Student: The target is a DUF2835 domain-containing protein from Alteromonadaceae: MLSSYFFTLDVSYTECQSLYSGSFFDVVLVAENGTRVQVPINLLKQHINSRGIYGRFRLLTDQNHKAIAFERLR

The starting binder is a nanobody: QVQLQESGGGLVQPGGSLRLSCAASGFTFSQAQMSWVRQAPGEGREWVSYISRNGGRTYYADSVKGRFTIARDNVKNTLYLLMDSLKSDDTAVYYCARLTLVLTRREPTAVFDVWGQGTQVTVSS

Modelled complex:
């Protein structure tokens, strides 16, 4: 069974530089319901643009908490 | 209960070597990013080294590059710090810590959310 988690992100382009620092491979996202979910940073990098990372996102996970999809919803 | 337990510290002469170990329990060690952090007498804590979940990425403070090696064994749930060419400036309590980058909405923030009790390393003639 898949689980869904929702995130509202507003990370400026400057703050995205922390994600490229090379010190971290993963990040813990705090979902809208308060659940903490660890994901590879590369999932966030797919959504970086000139504004940074902005919008509402959905993470789909399997029963082993493996990320299947991370998609911007708008 | 989440725990980190350091061992392997001691008294060594300058130029000597030590291997520190950190036993992890109560969490999935193989999913955690880990660091060594040290605190010299009367000073704040200084980050020493980082290792990714699978060990594929490692980073070191400039003060220890080329002398220290961080390693992990995800089967034994153990983190290591191999210290060579020790100097008096390396005298400190050494802690292993779980490092977590957290993003709630705006700013990614690095936090050490689990710490060991520390192991004393003393380098003196």
């Amino acid at each position: 069974m898949l689980s869904s988690y929702f995130f509202t992100l507003d990370v400026s382009y400057t703050e995205c530089q922390s994600l490229y620092s090379g010190s971290f491979f993963d990040v813990v996202l705090v979902a809208e319901n308060g659940t903490r979910v660890q994901v590879p940073i590369n999932l966030l990098k797919q959504h970086i643009n000139s504004r940074g990372i902005y919008g509402r996102f959905r993470l789909l996970t399997d029963q082993n908490h493996k990320a299947i999809a991370f998609e911007r919803l708008r | 209960q989440v725990q980190l337990q350091e061992s392997g510290g001691g008294l060594v002469q300058p130029g000597g070597s030590l291997r520190l170990s950190c036993a992890a329990s109560g969490f999935t060690f193989s999913q955690a990013q880990m660091s060594w952090v040290r605190q010299a007498p009367g000073e704040g804590r200084e980050w020493v080294s980082y290792i990714s979940r699978n060990g594929g990425r490692t980073y070191y403070a400039d003060s220890v590059k080329g002398r220290f090696t961080i390693a992990r064994d995800n089967v034994k749930n153990t983190l290591y710090l191999l210290m060579d060419s020790l100097k008096s400036d390396d005298t400190a309590v050494y802690y292993c810590a779980r490092l977590t980058l957290v993003l709630t909405r705006r700013e990614p923030t690095a936090v050490f959310d689990v710490w060991g009790q520390g192991t004393q390393v003393t380098v003196s003639s």

Where do they meet?

Tutor: Numbering sequentially along each chain, the binder's CDR3 pairs with the backbone of target strand residues D10, V28 and V30 and reaches a helix bearing E15 and L19. CDR1 and CDR2 gather around the target's G22 to F25 loop, beside D26. All structures here are modelled, and every verdict on binding reflects a computed assessment of the interface rather than a measurement.

Student: What does L101→F do in the binder's CDR3?

Tutor: It ranks far below the start, which remains the incumbent, our best design so far. L101 nestles against target F24 and V27 and shares a backbone hydrogen bond with V28. Phenylalanine may be too bulky there, but the mutant has no reliable pose to confirm that.

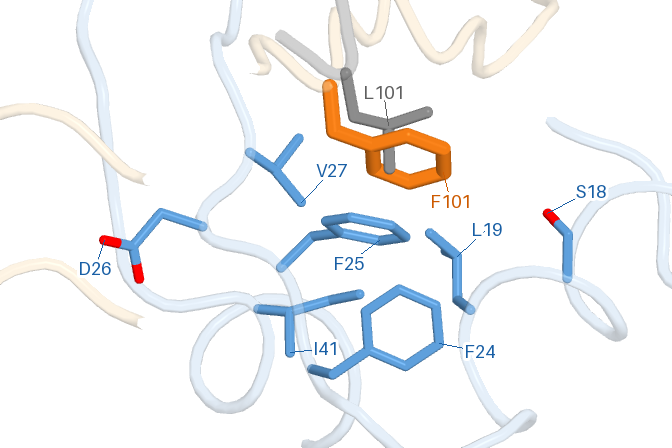
L101→F near target F24 and V27, with the old side chain gray, the new one orange and target residues blue. Dashes in these pictures mark polar contacts in a single prediction; the discussion ignores those that don't recur across predictions.

Student: And L101→N?

Tutor: The calculation strongly disfavors it and cannot place the binder with confidence. Asparagine is close to leucine in size but polar, so it presumably suits the greasy surface of target F24 and V27 poorly.

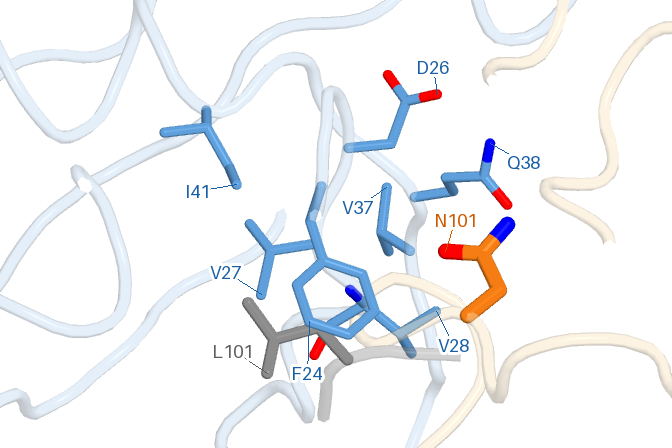
L101→N laid onto the earlier design's pose, near target F24, V27 and V28.

Student: What about Q33→S in CDR1 with R53→H in CDR2?

Tutor: This mutant ranks higher and becomes the incumbent. Position 33 trades contact with target F24 for a hydrogen bond to the S23 backbone. H53 still rests on target F25 but gives up arginine's salt bridge to D26, while binder R57 gains a hydrogen bond to the target's S21 backbone. Neither substitution can be credited alone.

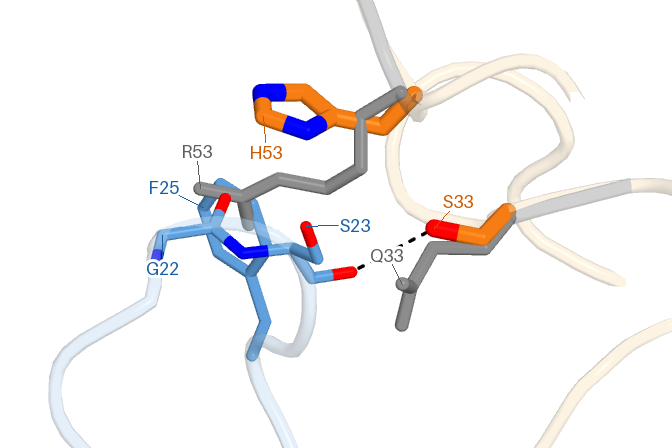
Q33→S and R53→H near target S23 and F25, with the old binder laid onto the new pose.

Student: How does R106→S in CDR3 fare?

Tutor: It ranks about level, so the incumbent stays. Arginine lies against target D10, whereas serine hydrogen-bonds to that residue's backbone, apparently an even exchange.

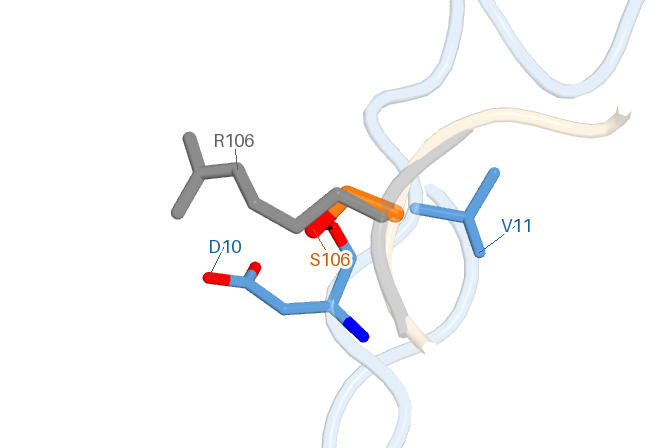
R106→S beside target D10 and V11.

Student: And S33→P?

Tutor: Proline is predicted to boost binding and is carried forward. The hydrogen bond to target S23 gives way to contact with F24. A compact, nonpolar ring against that aromatic side chain is plausibly worth more than the polar link.

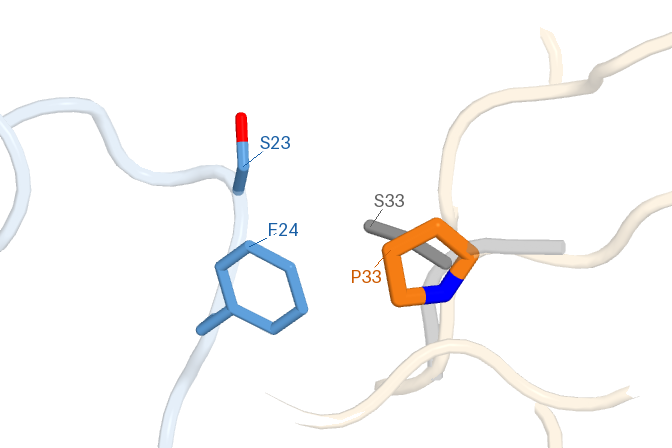
S33→P beside target S23 and F24.

Student: Suppose Q31→V in CDR1 comes with L101→V.

Tutor: The pair is expected to hurt greatly. In the incumbent, Q31 touches target F25 and L101 meets target F24 and V27, but the mutant has no dependable placement. Valine may be too short at 101, though either substitution could contribute.

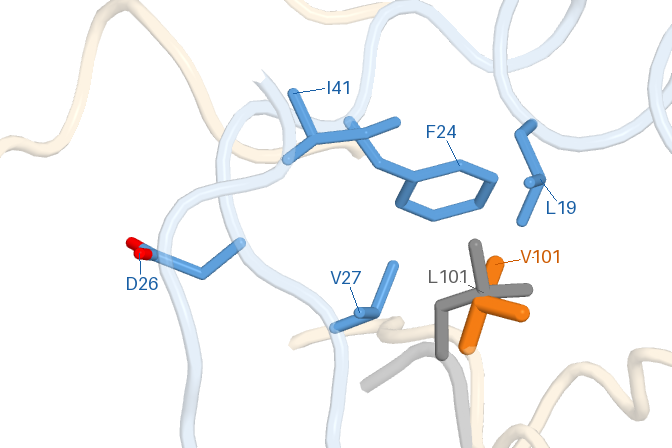
L101→V near target F24 and V27.

Student: What happens with L103→M in CDR3?

Tutor: It ranks lower. Leucine sits among target L9, V11 and L29, with backbone hydrogen bonds to V28 and V30. Methionine reaches L19 instead of L9 and loses the V30 bond, and binder T104 also leaves V30. The longer side chain seems to loosen the strand pairing.

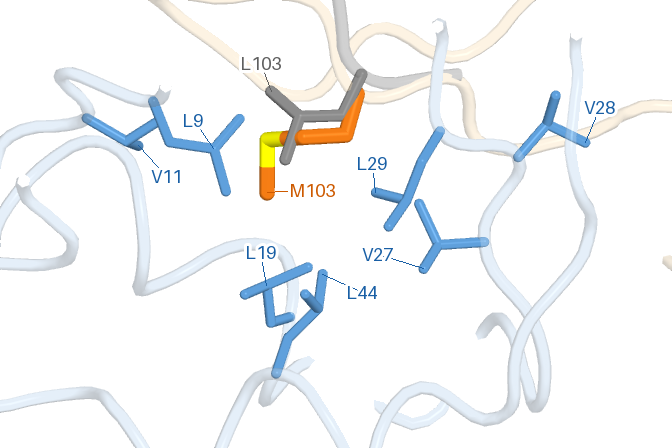
L103→M among target L9, V11, L19 and L29.

Student: And R106→N?

Tutor: The calculation is essentially indifferent, and arginine stays. Its salt bridge to target D10, present in this incumbent, becomes a hydrogen bond to the D10 backbone. Binder P108 picks up target E15 while binder T104 loses target V30. The salt bridge appears dispensable.

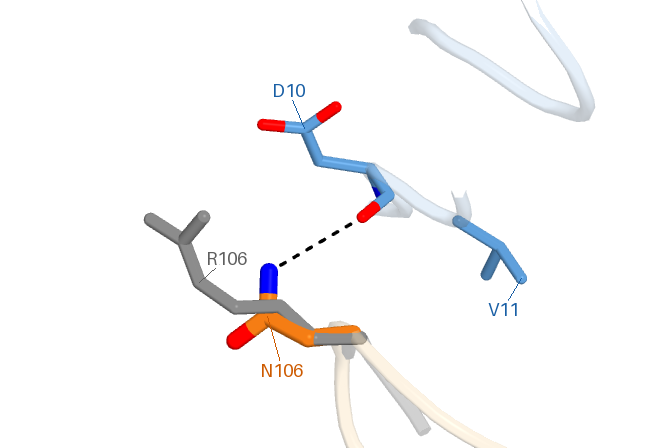
R106→N beside target D10 and V11.

Student: What of L101→Y together with R105→S?

Tutor: They are computed to be highly unfavorable. No trustworthy pose shows what becomes of L101's contacts, or of R105's with target T8 and D10. Tyrosine may crowd target F24 and V27, but this mutant cannot separate the substitutions.

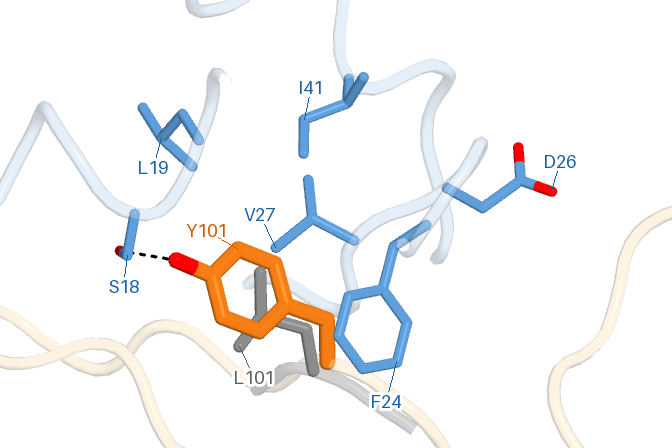
L101→Y near target L19, F24 and V27.

Student: How about P33→Y with R106→H?

Tutor: That mutant ranks far lower. Y33 retains target F24 and adds S23, while H106 replaces the salt bridge to target D10 with packing and a hydrogen bond to its backbone. These contacts do not explain the drop. The tolerance of 106 so far casts suspicion on tyrosine's bulk, without proving it.

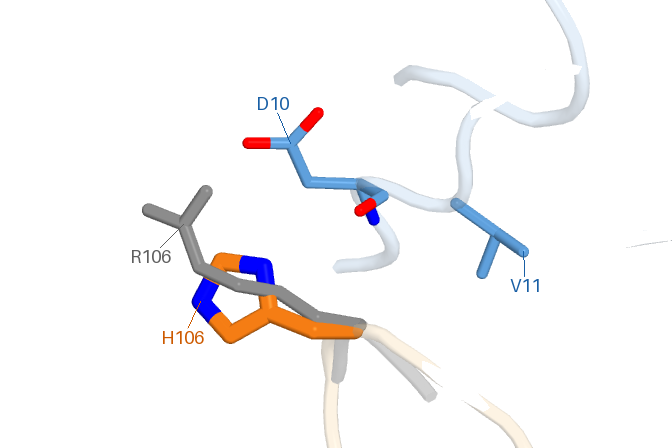
R106→H beside target D10 and V11.

Student: And Q31→R with E107→R?

Tutor: Together they are expected to help, giving a new incumbent. R31 keeps the contact with target F25 and adds a salt bridge to D26. In CDR3, E107 holds a negative charge near target E15, whereas R107 forms a salt bridge with it. Both complement acidic residues, though their separate shares are unknown.

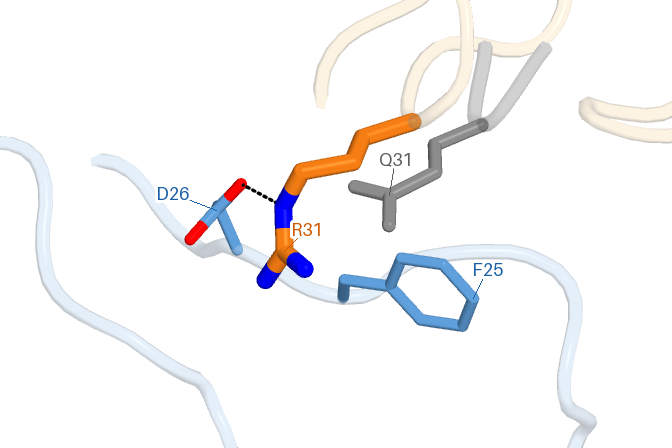
Q31→R beside target F25 and D26.

Student: What do L101→G and R106→G do?

Tutor: They are predicted to diminish binding sharply, leaving the pose uncertain. Glycine has no side chain to replace leucine against target F24 and V27, or arginine against D10, and it may make CDR3 floppier. The earlier mutants suggest that leucine is the greater loss.

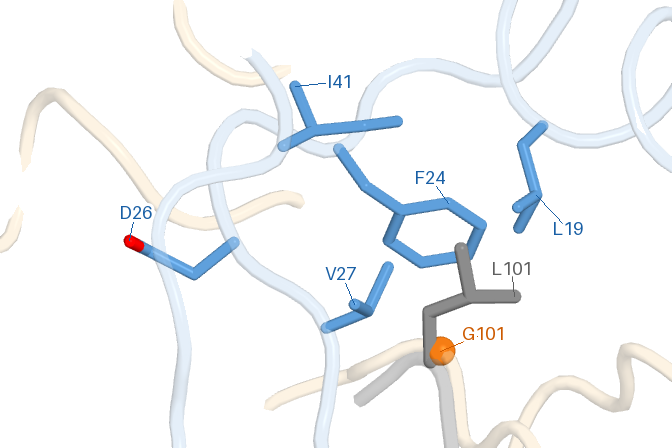
L101→G near target F24 and V27.

Student: What about R105→S alone?

Tutor: It is computed to be roughly neutral and is not adopted. The backbone hydrogen bond with target D10 survives, and contact with T8 becomes a hydrogen bond to its backbone. Position 105 may work mainly through its main chain, which points to L101→Y as the likelier problem in the earlier pair.

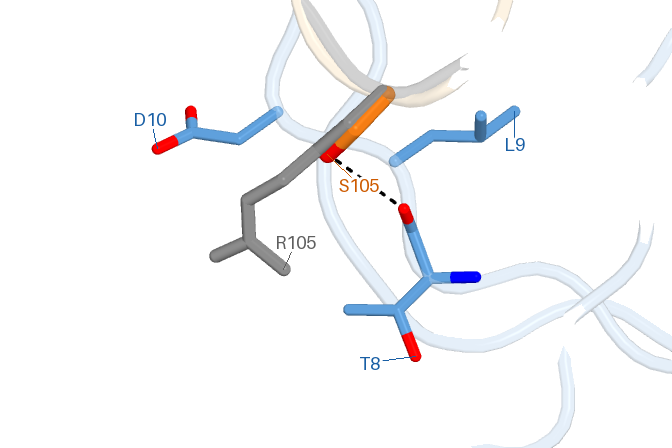
R105→S alongside target T8, L9 and D10.

Student: And R31→L with L101→A?

Tutor: The calculation heavily disfavors them and yields no convincing complex. Leucine at 31 cannot form the salt bridge to target D26, and alanine at 101 probably falls short of target F24 and V27. Either loss could matter.

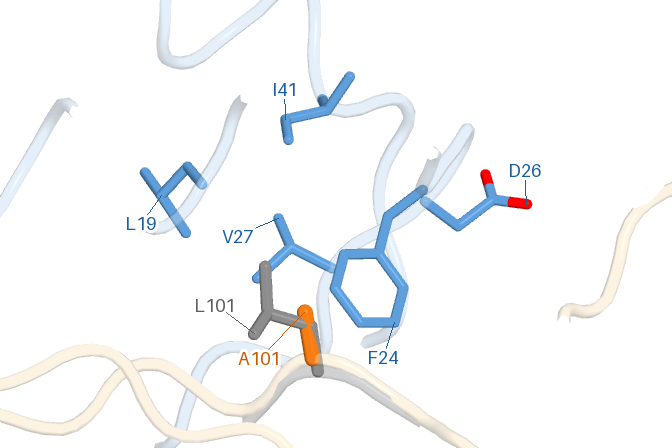
L101→A near target F24 and V27.

Student: How do T104→F and R105→P compare?

Tutor: They rank below the incumbent. Position 104 leaves target V30 and only grazes R36, while P105 keeps the backbone bond with target D10 but loses T8. Binder L103 loses its V30 bond, and both it and P108 part from target V11. New contacts, from binder R57 to target S23 and binder P108 to target E15, apparently cannot offset the disturbed strand.

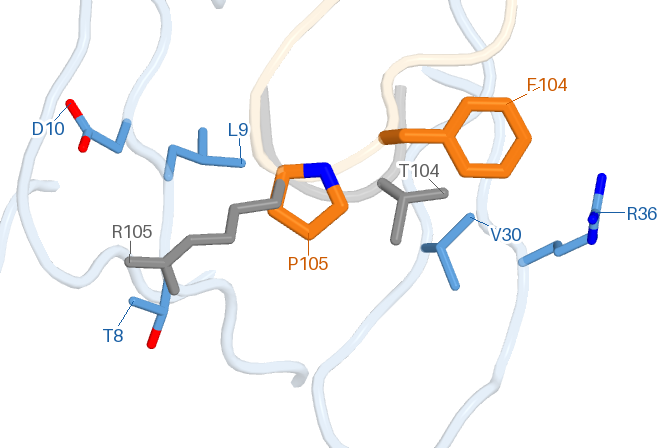
T104→F and R105→P near target T8, D10, V30 and R36.

Student: What does A32→Y do in CDR1?

Tutor: It is favored by the calculation and joins the incumbent. Alanine has no consistent target contact, tyrosine merely brushes target Q38, and binder T100 loses its contact with target V28. The contacts leave this gain unexplained.

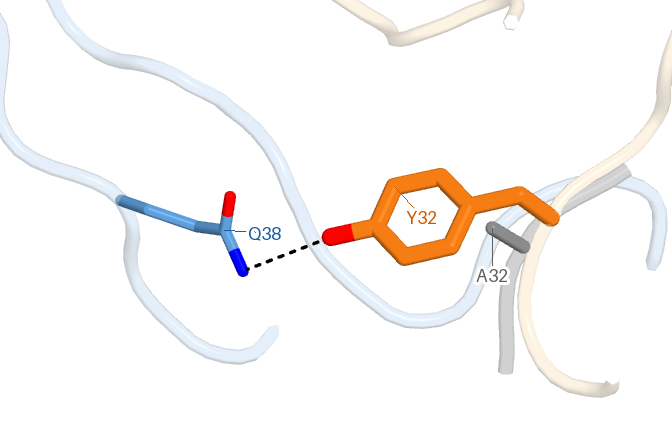
A32→Y near target Q38.

Student: And L101→N on this incumbent?

Tutor: It is expected to hurt, though less severely than before. This time a pose holds, with asparagine keeping target F24 and the V28 backbone bond but losing V27. That supports the idea that leucine's nonpolar reach matters beyond the backbone pairing.

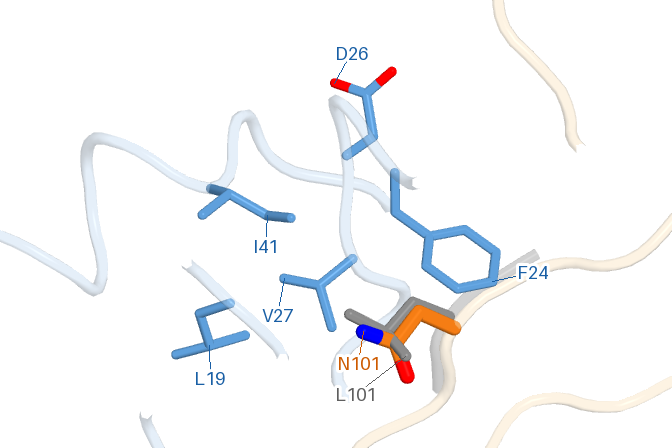
L101→N near target L19, F24 and V27.

Student: What about Y32→S with P33→G?

Tutor: The combination is computed to be unfavorable. Neither new residue holds steadily to the target, so their contacts with Q38 and F24 go, and binder A110 also loses F24. Binder Y50 and S52 gain contacts with target S23, and binder R57 with S21, but these seem a poor substitute for covering the aromatic ring.

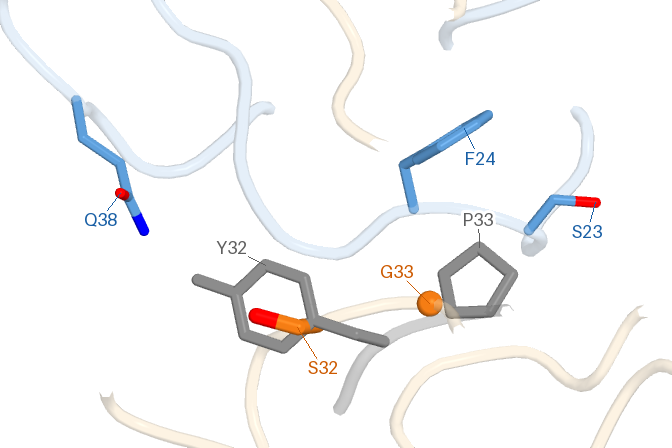
Y32→S and P33→G near target S23, F24 and Q38.

Student: And L103→F?

Tutor: It ranks much lower. Phenylalanine preserves the backbone bonds and still meets target V11 and L29, but exchanges L9 for L19 and L44. Binder T104 and R106 lose their packing against target V30 and D10, and R107 loses its salt bridge to target E15, although P108 now touches E15. The larger ring probably displaces the neighboring stretch of CDR3.

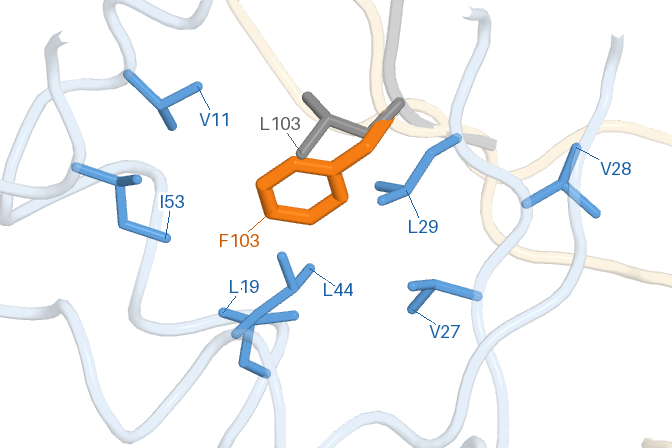
L103→F among target V11, L19, L29 and L44.

Student: Which design is best overall?

Tutor: The incumbent carrying Q31→R, A32→Y, Q33→P, R53→H and E107→R ranks far above the start, with a confidently predicted interface: QVQLQESGGGLVQPGGSLRLSCAASGFTFSRYPMSWVRQAPGEGREWVSYISHNGGRTYYADSVKGRFTIARDNVKNTLYLLMDSLKSDDTAVYYCARLTLVLTRRRPTAVFDVWGQGTQVTVSS

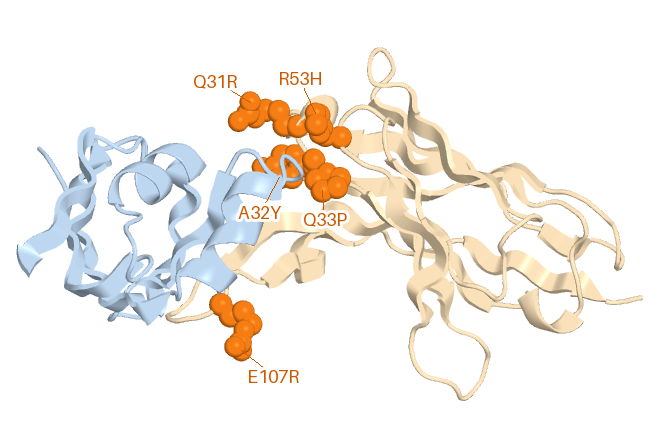
The final complex, with the target pale blue, the binder pale orange and side chains that differ from the start as orange spheres.

Student: So what does this target want from a binder?

Tutor: The predictions favor a CDR3 whose backbone pairs with target V28, V30 and D10, anchored by leucines. Binder L101 covers target F24 and V27, and binder L103 fits among target L9, V11 and L29. They also favor compact, nonpolar company for target F24, supplied by binder P33, L99 and A110, with H53 against target F25. Arginines at binder 31 and 107, facing target D26 and E15, are favored as a pair, and tyrosine at 32 is favored for unclear reasons.

Binder 105 tolerates serine, and 106 serine or asparagine. The calculations argue against aromatic, smaller or polar replacements at 101, longer or bulkier ones at 103, and substitutions that loosen the strand pairing. Tyrosine and glycine at 33 also look risky, though each appears only alongside another substitution.